# A minibinder interface on a predicted transcriptional regulator from Oscillospiraceae

Target, a predicted transcriptional regulator from Oscillospiraceae (possibly one domain of it): MAFYKRIKDLREDSDKTQKEIADYLGTCYQYYAVYEKGKSEISFERAIMLADYYNVSLDYIAERTDNKMGMCPALSKEQSEFLNTYSRLSERDKRLISSLMNEMEQQK

Starting minibinder, 94 residues: SPPLPSPQEIFDFLPGLAALLNAAENIPDQDEEAVLDQFDELAAQIRQFRDALEDPEQRRRYDELYRQLMEIRDDFRRDYREWKRNGGHHHHHN

Computed backbone of the complex, before any changes:
Amino acid sequence: MAFYKRIKDLREDSDKTQKEIADYLGTCYQYYAVYEKGKSEISFERAIMLADYYNVSLDYIAERTDNKMGMCPALSKEQSEFLNTYSRLSERDKRLISSLMNEMEQQK
Amino acid sequence: SPPLPSPQEIFDFLPGLAALLNAAENIPDQDEEAVLDQFDELAAQIRQFRDALEDPEQRRRYDELYRQLMEIRDDFRRDYREWKRNGGHHHHHN
Repeated sequence: MAFYKRIKDLREDSDKTQKEIADYLGTCYQYYAVYEKGKSEISFERAIMLADYYNVSLDYIAERTDNKMGMCPALSKEQSEFLNTYSRLSERDKRLISSLMNEMEQQK
Repeated sequence: SPPLPSPQEIFDFLPGLAALLNAAENIPDQDEEAVLDQFDELAAQIRQFRDALEDPEQRRRYDELYRQLMEIRDDFRRDYREWKRNGGHHHHHN
């Protein structure tokens, strides 16, 4: 039986309910809850969906690293482009992006 | 009301917004109308995200974000027109 404590931590840090994550995965709340307790194995496909949802690597979800971006610090092309663009924005525009990011992560 | 946006829709929105804001800060080569249309499109998406929410406080925060985006749009329009009136020269990149 696999333990996915990190998935629970990611959900709580994003201020999402178990129902919201279950809905994203296309499963029911009760079935999702047992994933977080490590009482049922999460499928590889659903692990990828969670990695995409939280914008972290599979290695991070699998507890192979403490780095959310994986065992290697290299970023995906998309992640690098976003971070590069974000870093060049004015503080006003950075605040708009970060505020939207926070609200979108809390979206049901 | 519409269903909640998919996580892919959420993740696709932010890089597009960042790219638009960066372009607007640097007076893009694009025609003014094309840039304003992009602002209007992204603002409409923020309204759609809001409309899918039930919590009044979350809806209010999205309304504020919409207003902030439209203010940036208006600032861009003003700056672009001043730049155009002053000769409309683009910087060379080294």

The site lies on the target's C-terminal helices. Target residues Phe82, Leu89, Leu96, Ile97, Leu100, Met101 and Met104 form a hydrophobic face, bordered by polar and charged residues including Arg88, Ser90, Arg92, Asp93, Glu103 and Gln107. In the starting design, binder helix 1 covers much of this face, helix 2 reaches target Leu100 and Met104, and helix 3 runs along the target from Arg92 to Gln107.

All structures and binding effects described here are computed, and none is measured in a laboratory. Each mutant is made from the working design, meaning the best binder up to that point.

## The hydrophobic face

The first mutant, I10N with Y62R, is predicted to destabilize the complex. In the starting design, binder Ile10 rests on target Met104, while binder Tyr62 lies against target Glu103 and hydrogen bonds to Gln107. The mutant has no reliable modelled pose, so contacts cannot show whether one edit or the pairing is responsible. The starting design stays.

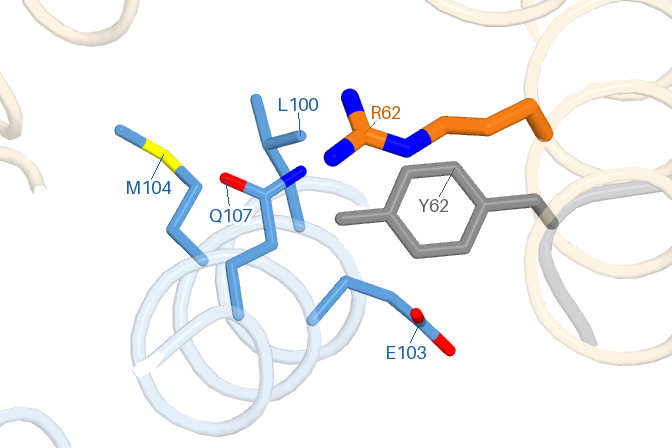
Y62R near target Leu100, Glu103, Met104 and Gln107, with the old side chain in gray, the new one in orange and target residues in blue. In every panel, a dashed line is a polar contact in that particular model; the text follows the consensus of the predictions, so the two can differ.

F11K with A18L leaves predicted stability about the same. Binder position 11 has no lasting target contact as either Phe or Lys. Binder Ala18 touches only target Phe82, whereas Leu18 also reaches Thr85, Tyr86, Leu89 and Ile97. Elsewhere, binder Leu17 gains target Leu96 and binder Pro15 loses target Phe82. There seems to be room for a larger nonpolar group at position 18, but the pair brings no net gain and is not kept.

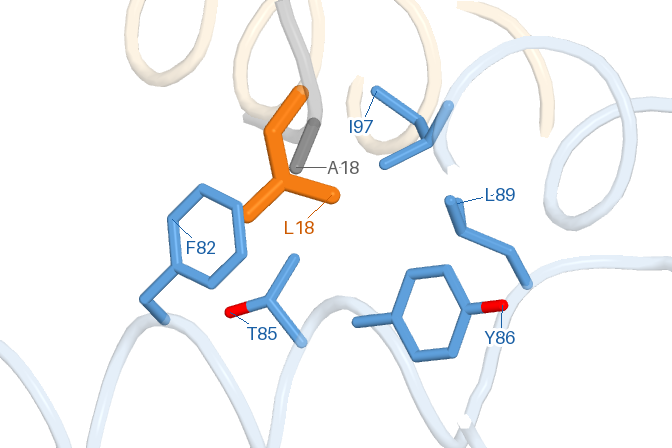
A18L among target Phe82, Thr85, Tyr86, Leu89 and Ile97.

Combining I10F and L69R is computed to be strongly unfavorable, and the binder can no longer be placed with confidence. Before the edits, binder Ile10 meets target Met104 and binder Leu69 meets target Leu96. An aromatic ring may crowd the first spot, and a charge may be costly against leucine at the second, though the two effects cannot be separated.

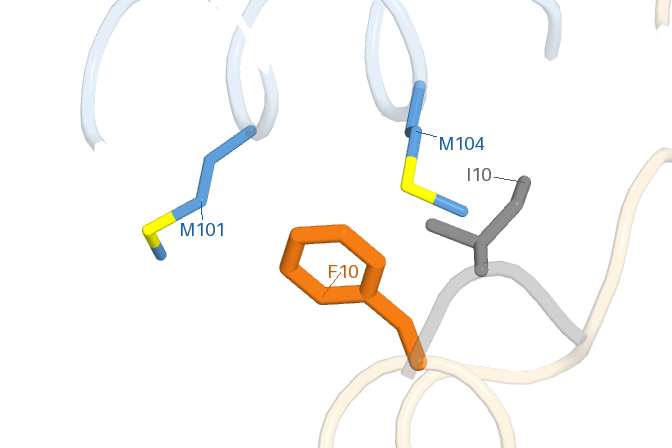
I10F beside target Met101 and Met104.

The mutant carrying I10L, F13A and L14I is a poorer predicted binder. All three original binder residues gather around target Met104, and Leu14 also contacts target Phe82 and Met101. No dependable pose emerges. Every replacement is nonpolar, which suggests that side-chain volume and branching matter in this cluster as well as hydrophobicity.

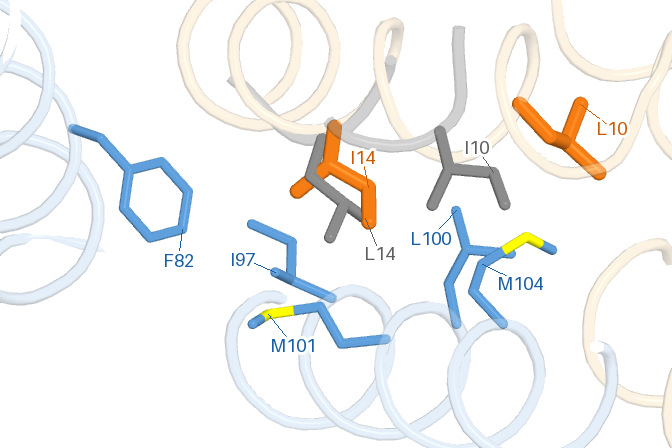
L14I and I10L with target Phe82, Ile97, Leu100, Met101 and Met104.

Together, L4M, L21Q and L65R are predicted to destabilize the complex greatly, leaving its arrangement uncertain. Binder Leu4 only grazes target Gln107, but binder Leu21 sits against target Leu89, Asp93 and Ile97, and binder Leu65 against target Leu96, Ser99 and Leu100. Polar groups in these two largely greasy settings are the likely problem, since they would shed water with little compensation.

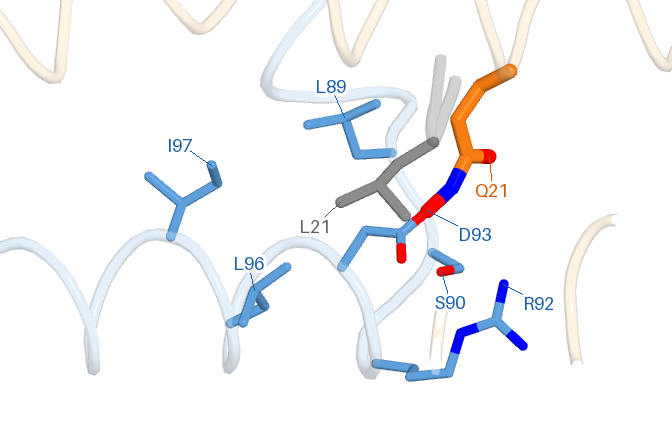
L21Q amid target Leu89, Asp93, Leu96 and Ile97.

## Along binder helix 1

F11L, A19E and E25D are computed to be unfavorable as a set, with no trustworthy pose. In the working design, Phe11 has no steady partner and Ala19 just brushes target Thr85. Binder Glu25, although close to the like-charged target Asp93, lies against target Leu89 and hydrogen bonds to both the side chain and backbone of Ser90. Aspartate is one carbon shorter and may not reach those partners, though the added charge at position 19 could also contribute.

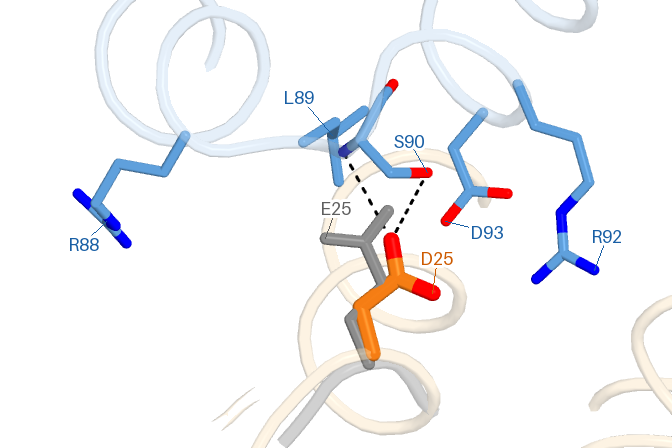
E25D next to target Arg88, Leu89, Ser90, Arg92 and Asp93.

Pairing F13L with F49L gives a poorer predicted binder. The two binder phenylalanines, from helices 1 and 2, both press on target Met104. Methionine packs well against aromatic rings, and the smaller leucines may cover it less fully, but the mutant's geometry is too uncertain to confirm this.

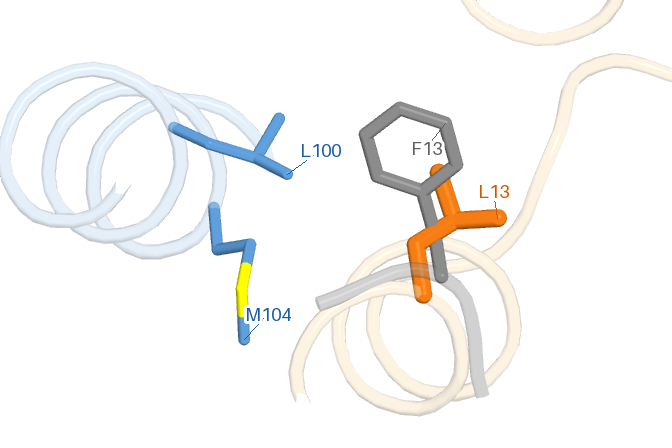
F13L near target Leu100 and Met104.

P15V with A18R is predicted to be strongly destabilizing. Binder Pro15 and Ala18 both touch target Phe82, and the mutant finds no convincing placement. The earlier Leu18 points into mostly hydrophobic surroundings, so arginine's charge is a plausible cause. Replacing the proline may also change the local shape of the helix.

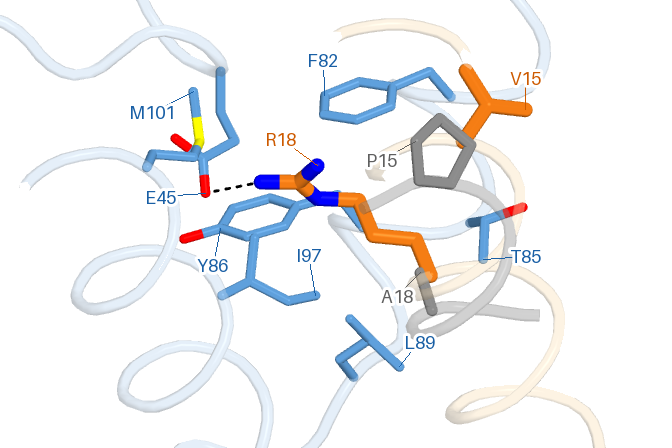
A18R and P15V with target Phe82, Thr85, Tyr86, Leu89 and Ile97.

The combination of I10N, A19R and N22D is predicted to stabilize the complex. Binder Asp22 keeps the contact that Asn22 makes with target Thr85 and adds a salt bridge to target Arg88. Binder Arg19, like the alanine, only skims Thr85, and binder Asn10 still lies on target Met104. The new charge pair, made with almost no change in size, is the most visible explanation, although no edit is tested alone. I10N, also present in the first mutant, is evidently acceptable in this company. All three edits enter the working design.

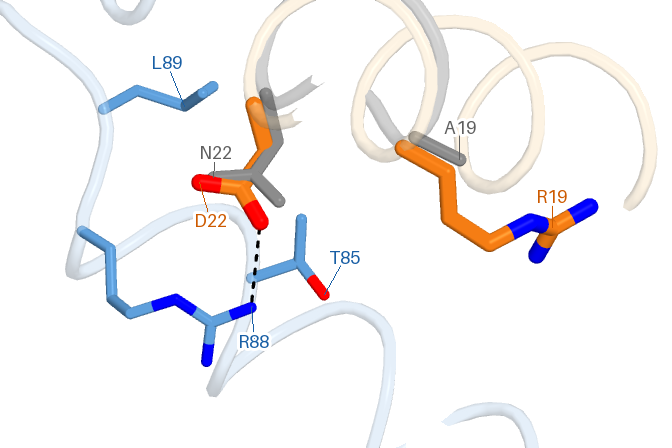
N22D and A19R facing target Thr85, Arg88 and Leu89.

## Binder helix 3 and its neighbors

Q68M with L69Y is computed to be roughly neutral. Binder Gln68 scarcely reaches target Leu96, while Met68 lies across Arg92, Arg95 and Leu96. Binder Tyr69 retains leucine's contact with target Leu96, and binder Ile46 loses target Leu100. A large aromatic appears tolerable at position 69, but the wider contact yields no clear benefit, and neither edit is carried forward.

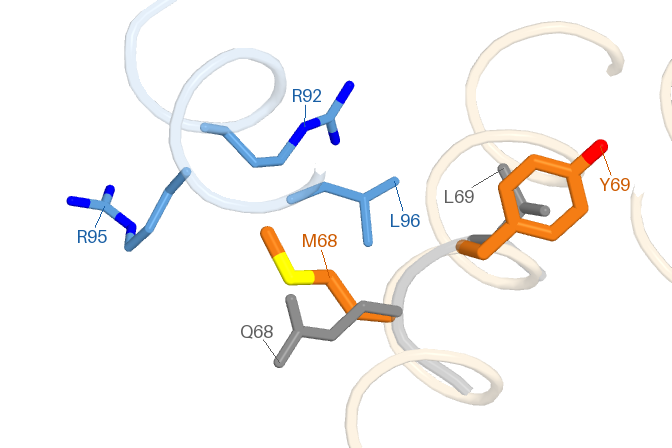
Q68M and L69Y alongside target Arg92, Arg95 and Leu96.

With I46V, Q58L and L69V, the design is a far poorer predicted binder and lacks a well-defined pose. The valines shorten binder Ile46 and Leu69, which contact target Leu100 and Leu96 respectively, and may leave gaps. Binder Gln58 lies at the fringe of target Glu103, Gln106 and Gln107, a polar patch to which a leucine side chain offers no hydrogen bonds. Any of these changes could contribute.

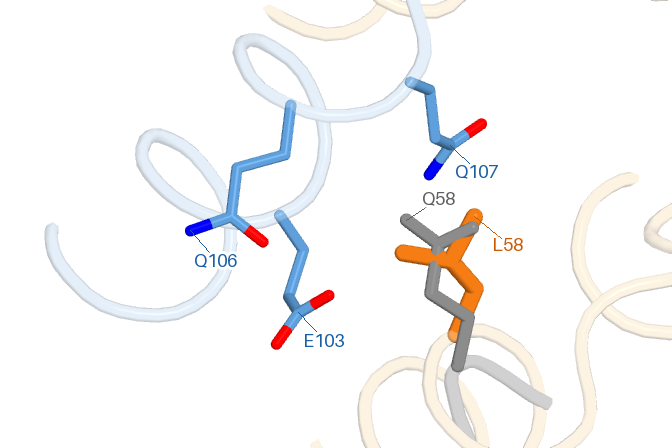
Q58L, with the mutant laid onto the working design's pose, near target Glu103, Gln106 and Gln107.

A18Q, D22I and Y62K are together computed to be highly unfavorable. No reliable complex is available, so the explanation is inferred from the old contacts. Binder Gln18 would put a polar group beside target Phe82, and Ile22 cannot form the salt bridge to target Arg88. Binder Lys62 may not reproduce tyrosine's packing against target Glu103 and Gln107, or its hydrogen bond to the latter.

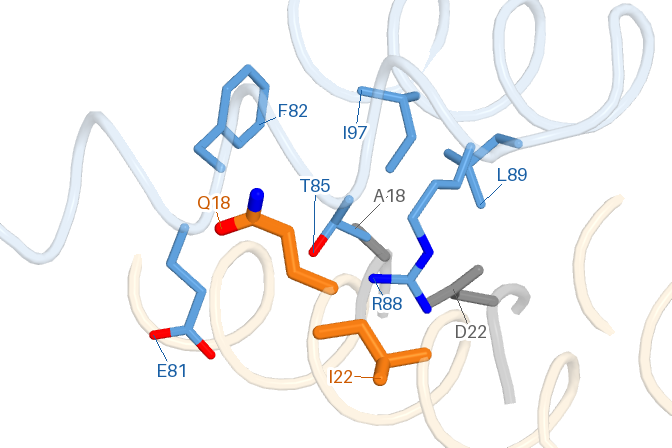
A18Q and D22I with target Phe82, Thr85, Arg88 and Leu89.

The mutant with P15L, R47K and Y62R is predicted to stabilize the complex greatly. Where binder Pro15 touches only target Phe82, Leu15 spans Glu78, Glu81 and Phe82. Binder Arg62 keeps the hydrogen bond to target Gln107 and adds a salt bridge to Glu103, while position 47 has no steady contact before or after.

The neighbors shift too. Binder Phe11 now meets target Glu78 and Phe82, and binder Leu14 gains target Leu100, while binder Phe13 and Ile46 lose target Met104 and Leu100 respectively. Removing a proline may let helix 1 settle more closely on the target. Y62R also appears in the unfavorable first mutant, so its share of the gain is unclear. All three edits are carried forward.

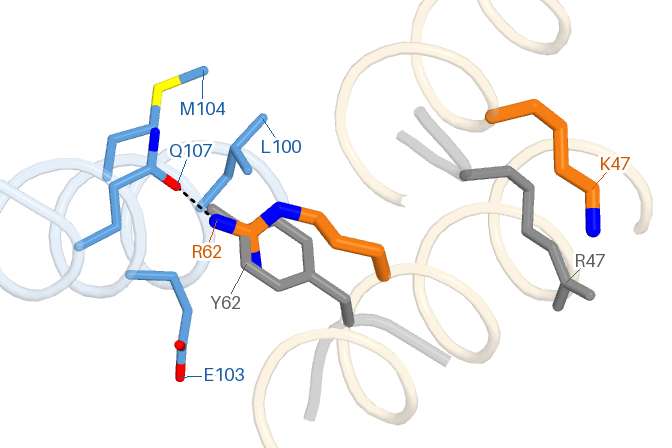
Y62R and R47K, shown with target Leu100, Glu103, Met104 and Gln107.

Adding I46L and R67D produces a better predicted binder. Binder Ile46 has no steady contact at this stage and Leu46 only grazes target Leu100, while position 67 makes no lasting contact in either form. Elsewhere, binder Asn10 and the backbone of Pro5 gain hydrogen bonds to target Gln107, binder Leu17 gains target Leu96, and binder Arg62 loses its salt bridge to target Glu103. The edited residues' own contacts do not explain the result, which may reflect a small adjustment of the helical bundle. Both edits join the working design.

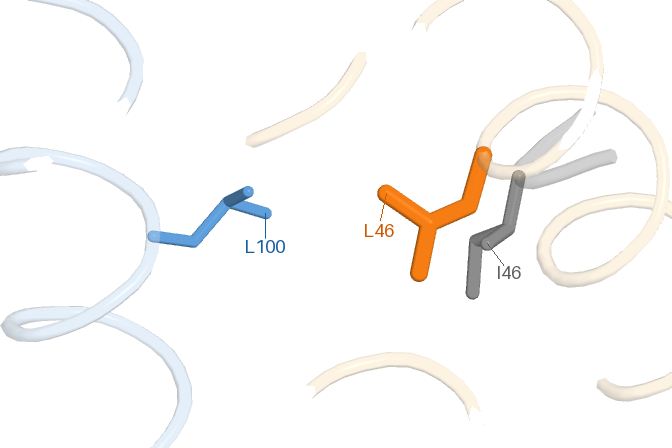
I46L beside target Leu100.

## The polar rim and adjoining packing

L4Q, A18L and R62L are computed to be strongly unfavorable in combination. Binder position 4 moves from target Lys108 to Gln107, and binder Leu18 again reaches target Tyr86, Leu89 and Ile97. Binder Leu62 still touches target Glu103 but lacks arginine's hydrogen bond to its backbone. Binder Gln58 gains hydrogen bonds to Glu103, yet those from binder Pro5 and Asn10 to target Gln107 disappear. Since A18L is part of an earlier neutral mutant, suspicion falls more on the other two edits, though the background has changed since then.

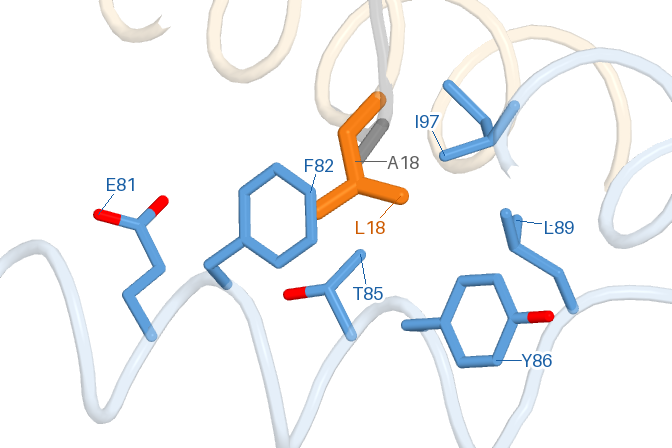
A18L surrounded by target Glu81, Phe82, Thr85, Tyr86, Leu89 and Ile97.

The set L21I, D22Q and L69A is predicted to destabilize the complex. Binder Ile21 keeps the same partners as leucine. Binder Gln22 stays on target Thr85 without the salt bridge to Arg88, and binder Ala69 hardly reaches target Leu96. Binder Leu17 also loses Leu96, and binder Asn10 loses its hydrogen bond to target Gln107. The missing charge pair and thinner cover over Leu96 are likely causes, in keeping with the mutants containing D22I and L69V.

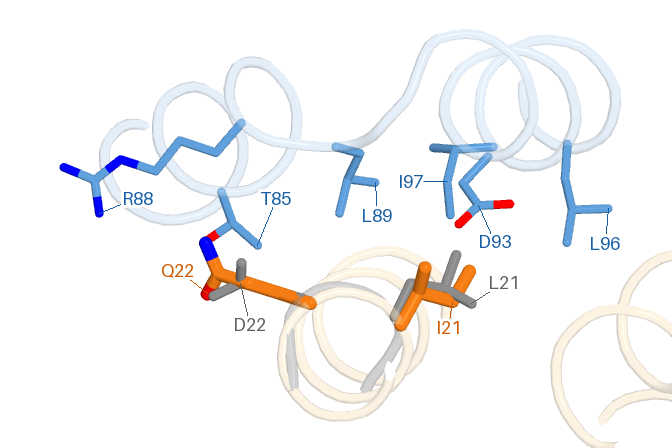
L21I and D22Q with target Thr85, Arg88, Leu89, Asp93 and Ile97.

P5R with R61Q makes a poorer predicted binder. The backbone hydrogen bond from binder Pro5 to target Gln107 is gone, and Arg5 only brushes target Met104. Binder Arg61 lies against target Glu103 and forms a salt bridge with it, whereas Gln61 makes only glancing contact. Binder Arg62 regains its own bridge to Glu103, but this apparently does not offset the losses, which include contacts from binder Leu4, Asn10 and Gln58 to the target's last two residues.

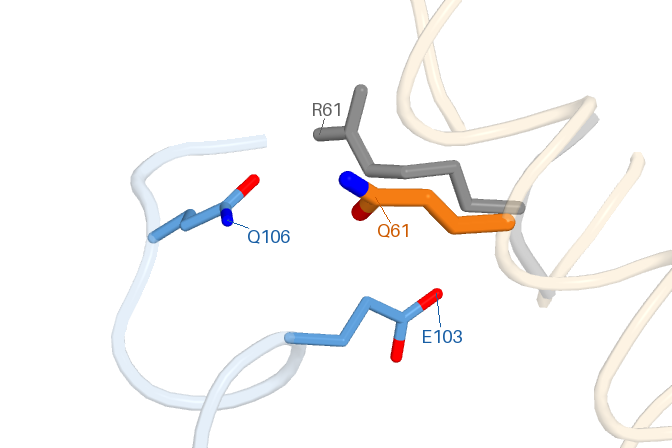
R61Q near target Glu103 and Gln106.

Introducing L53G, R62L and I72E is predicted to destabilize the complex severely. Binder Gly53 gives up most of leucine's contact with target Gln107, and binder Leu62 again lacks the hydrogen bond to the target Glu103 backbone. Binder Glu72 trades packing against target Arg92 for a salt bridge, but also comes near the negative target Asp93, which may cancel the benefit. Both mutants containing R62L lose the hydrogen bonds from binder Pro5 and Asn10 to Gln107, suggesting that Arg62 helps organize this end of the interface.

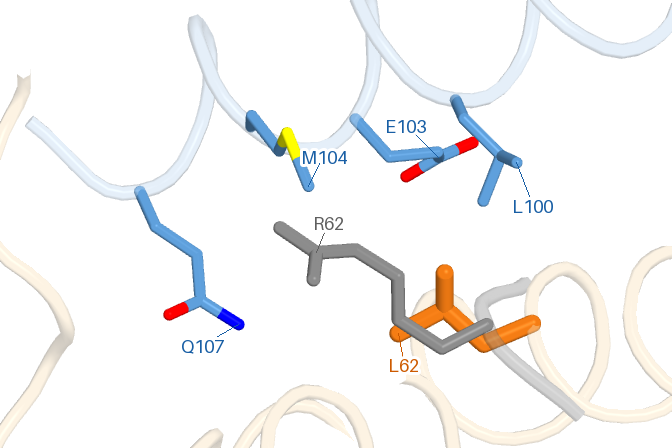
R62L with target Leu100, Glu103, Met104 and Gln107.

## The whole interface

The best design overall carries I10N, P15L, A19R, N22D, I46L, R47K, Y62R and R67D. It is a far better predicted binder than the starting design, and its interface is modelled with confidence.

Final sequence: SPPLPSPQENFDFLLGLARLLDAAENIPDQDEEAVLDQFDELAAQLKQFRDALEDPEQRRRRDELYDQLMEIRDDFRRDYREWKRNGGHHHHHN

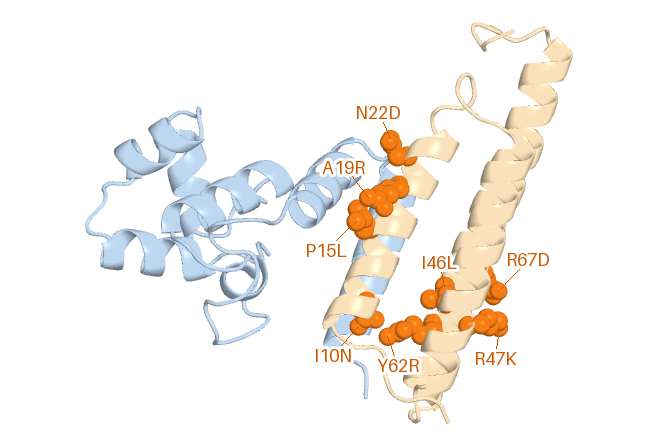
The whole final complex, with the target in pale blue, the binder in pale orange and side chains that differ from the start as orange spheres.

The predictions favor continuous nonpolar cover over the target's hydrophobic face. Binder Phe11, Leu15 and Ala18 surround target Phe82, and binder Leu21 meets target Leu89 and Ile97. Binder Phe13, Leu14, Leu17, Phe49, Leu65 and Leu69 cover the target from Leu96 to Met104. Leucine at binder position 18 and tyrosine at 69 each appear in a neutral mutant, so added bulk can fit there without evident gain.

Around this core, the predictions favor complementary charges and hydrogen bonds. Binder Arg19, Asp22, Arg61 and Asp75 pair with target Glu81, Arg88, Glu103 and Arg92 respectively. Binder Glu25 hydrogen bonds to target Ser90, binder Arg62 to the target Glu103 backbone, and binder Asn10 and the Pro5 backbone to target Gln107.

Because the edits always come in groups, advice on single positions remains an inference. Within that limit, the predictions argue against polar or charged side chains at binder positions 18, 21 and 65, arginine or a small residue at 69, and shrinking the aromatics at 13 and 49. They also disfavor removing the charges at 22 and 61, shortening Glu25, and placing leucine at 62.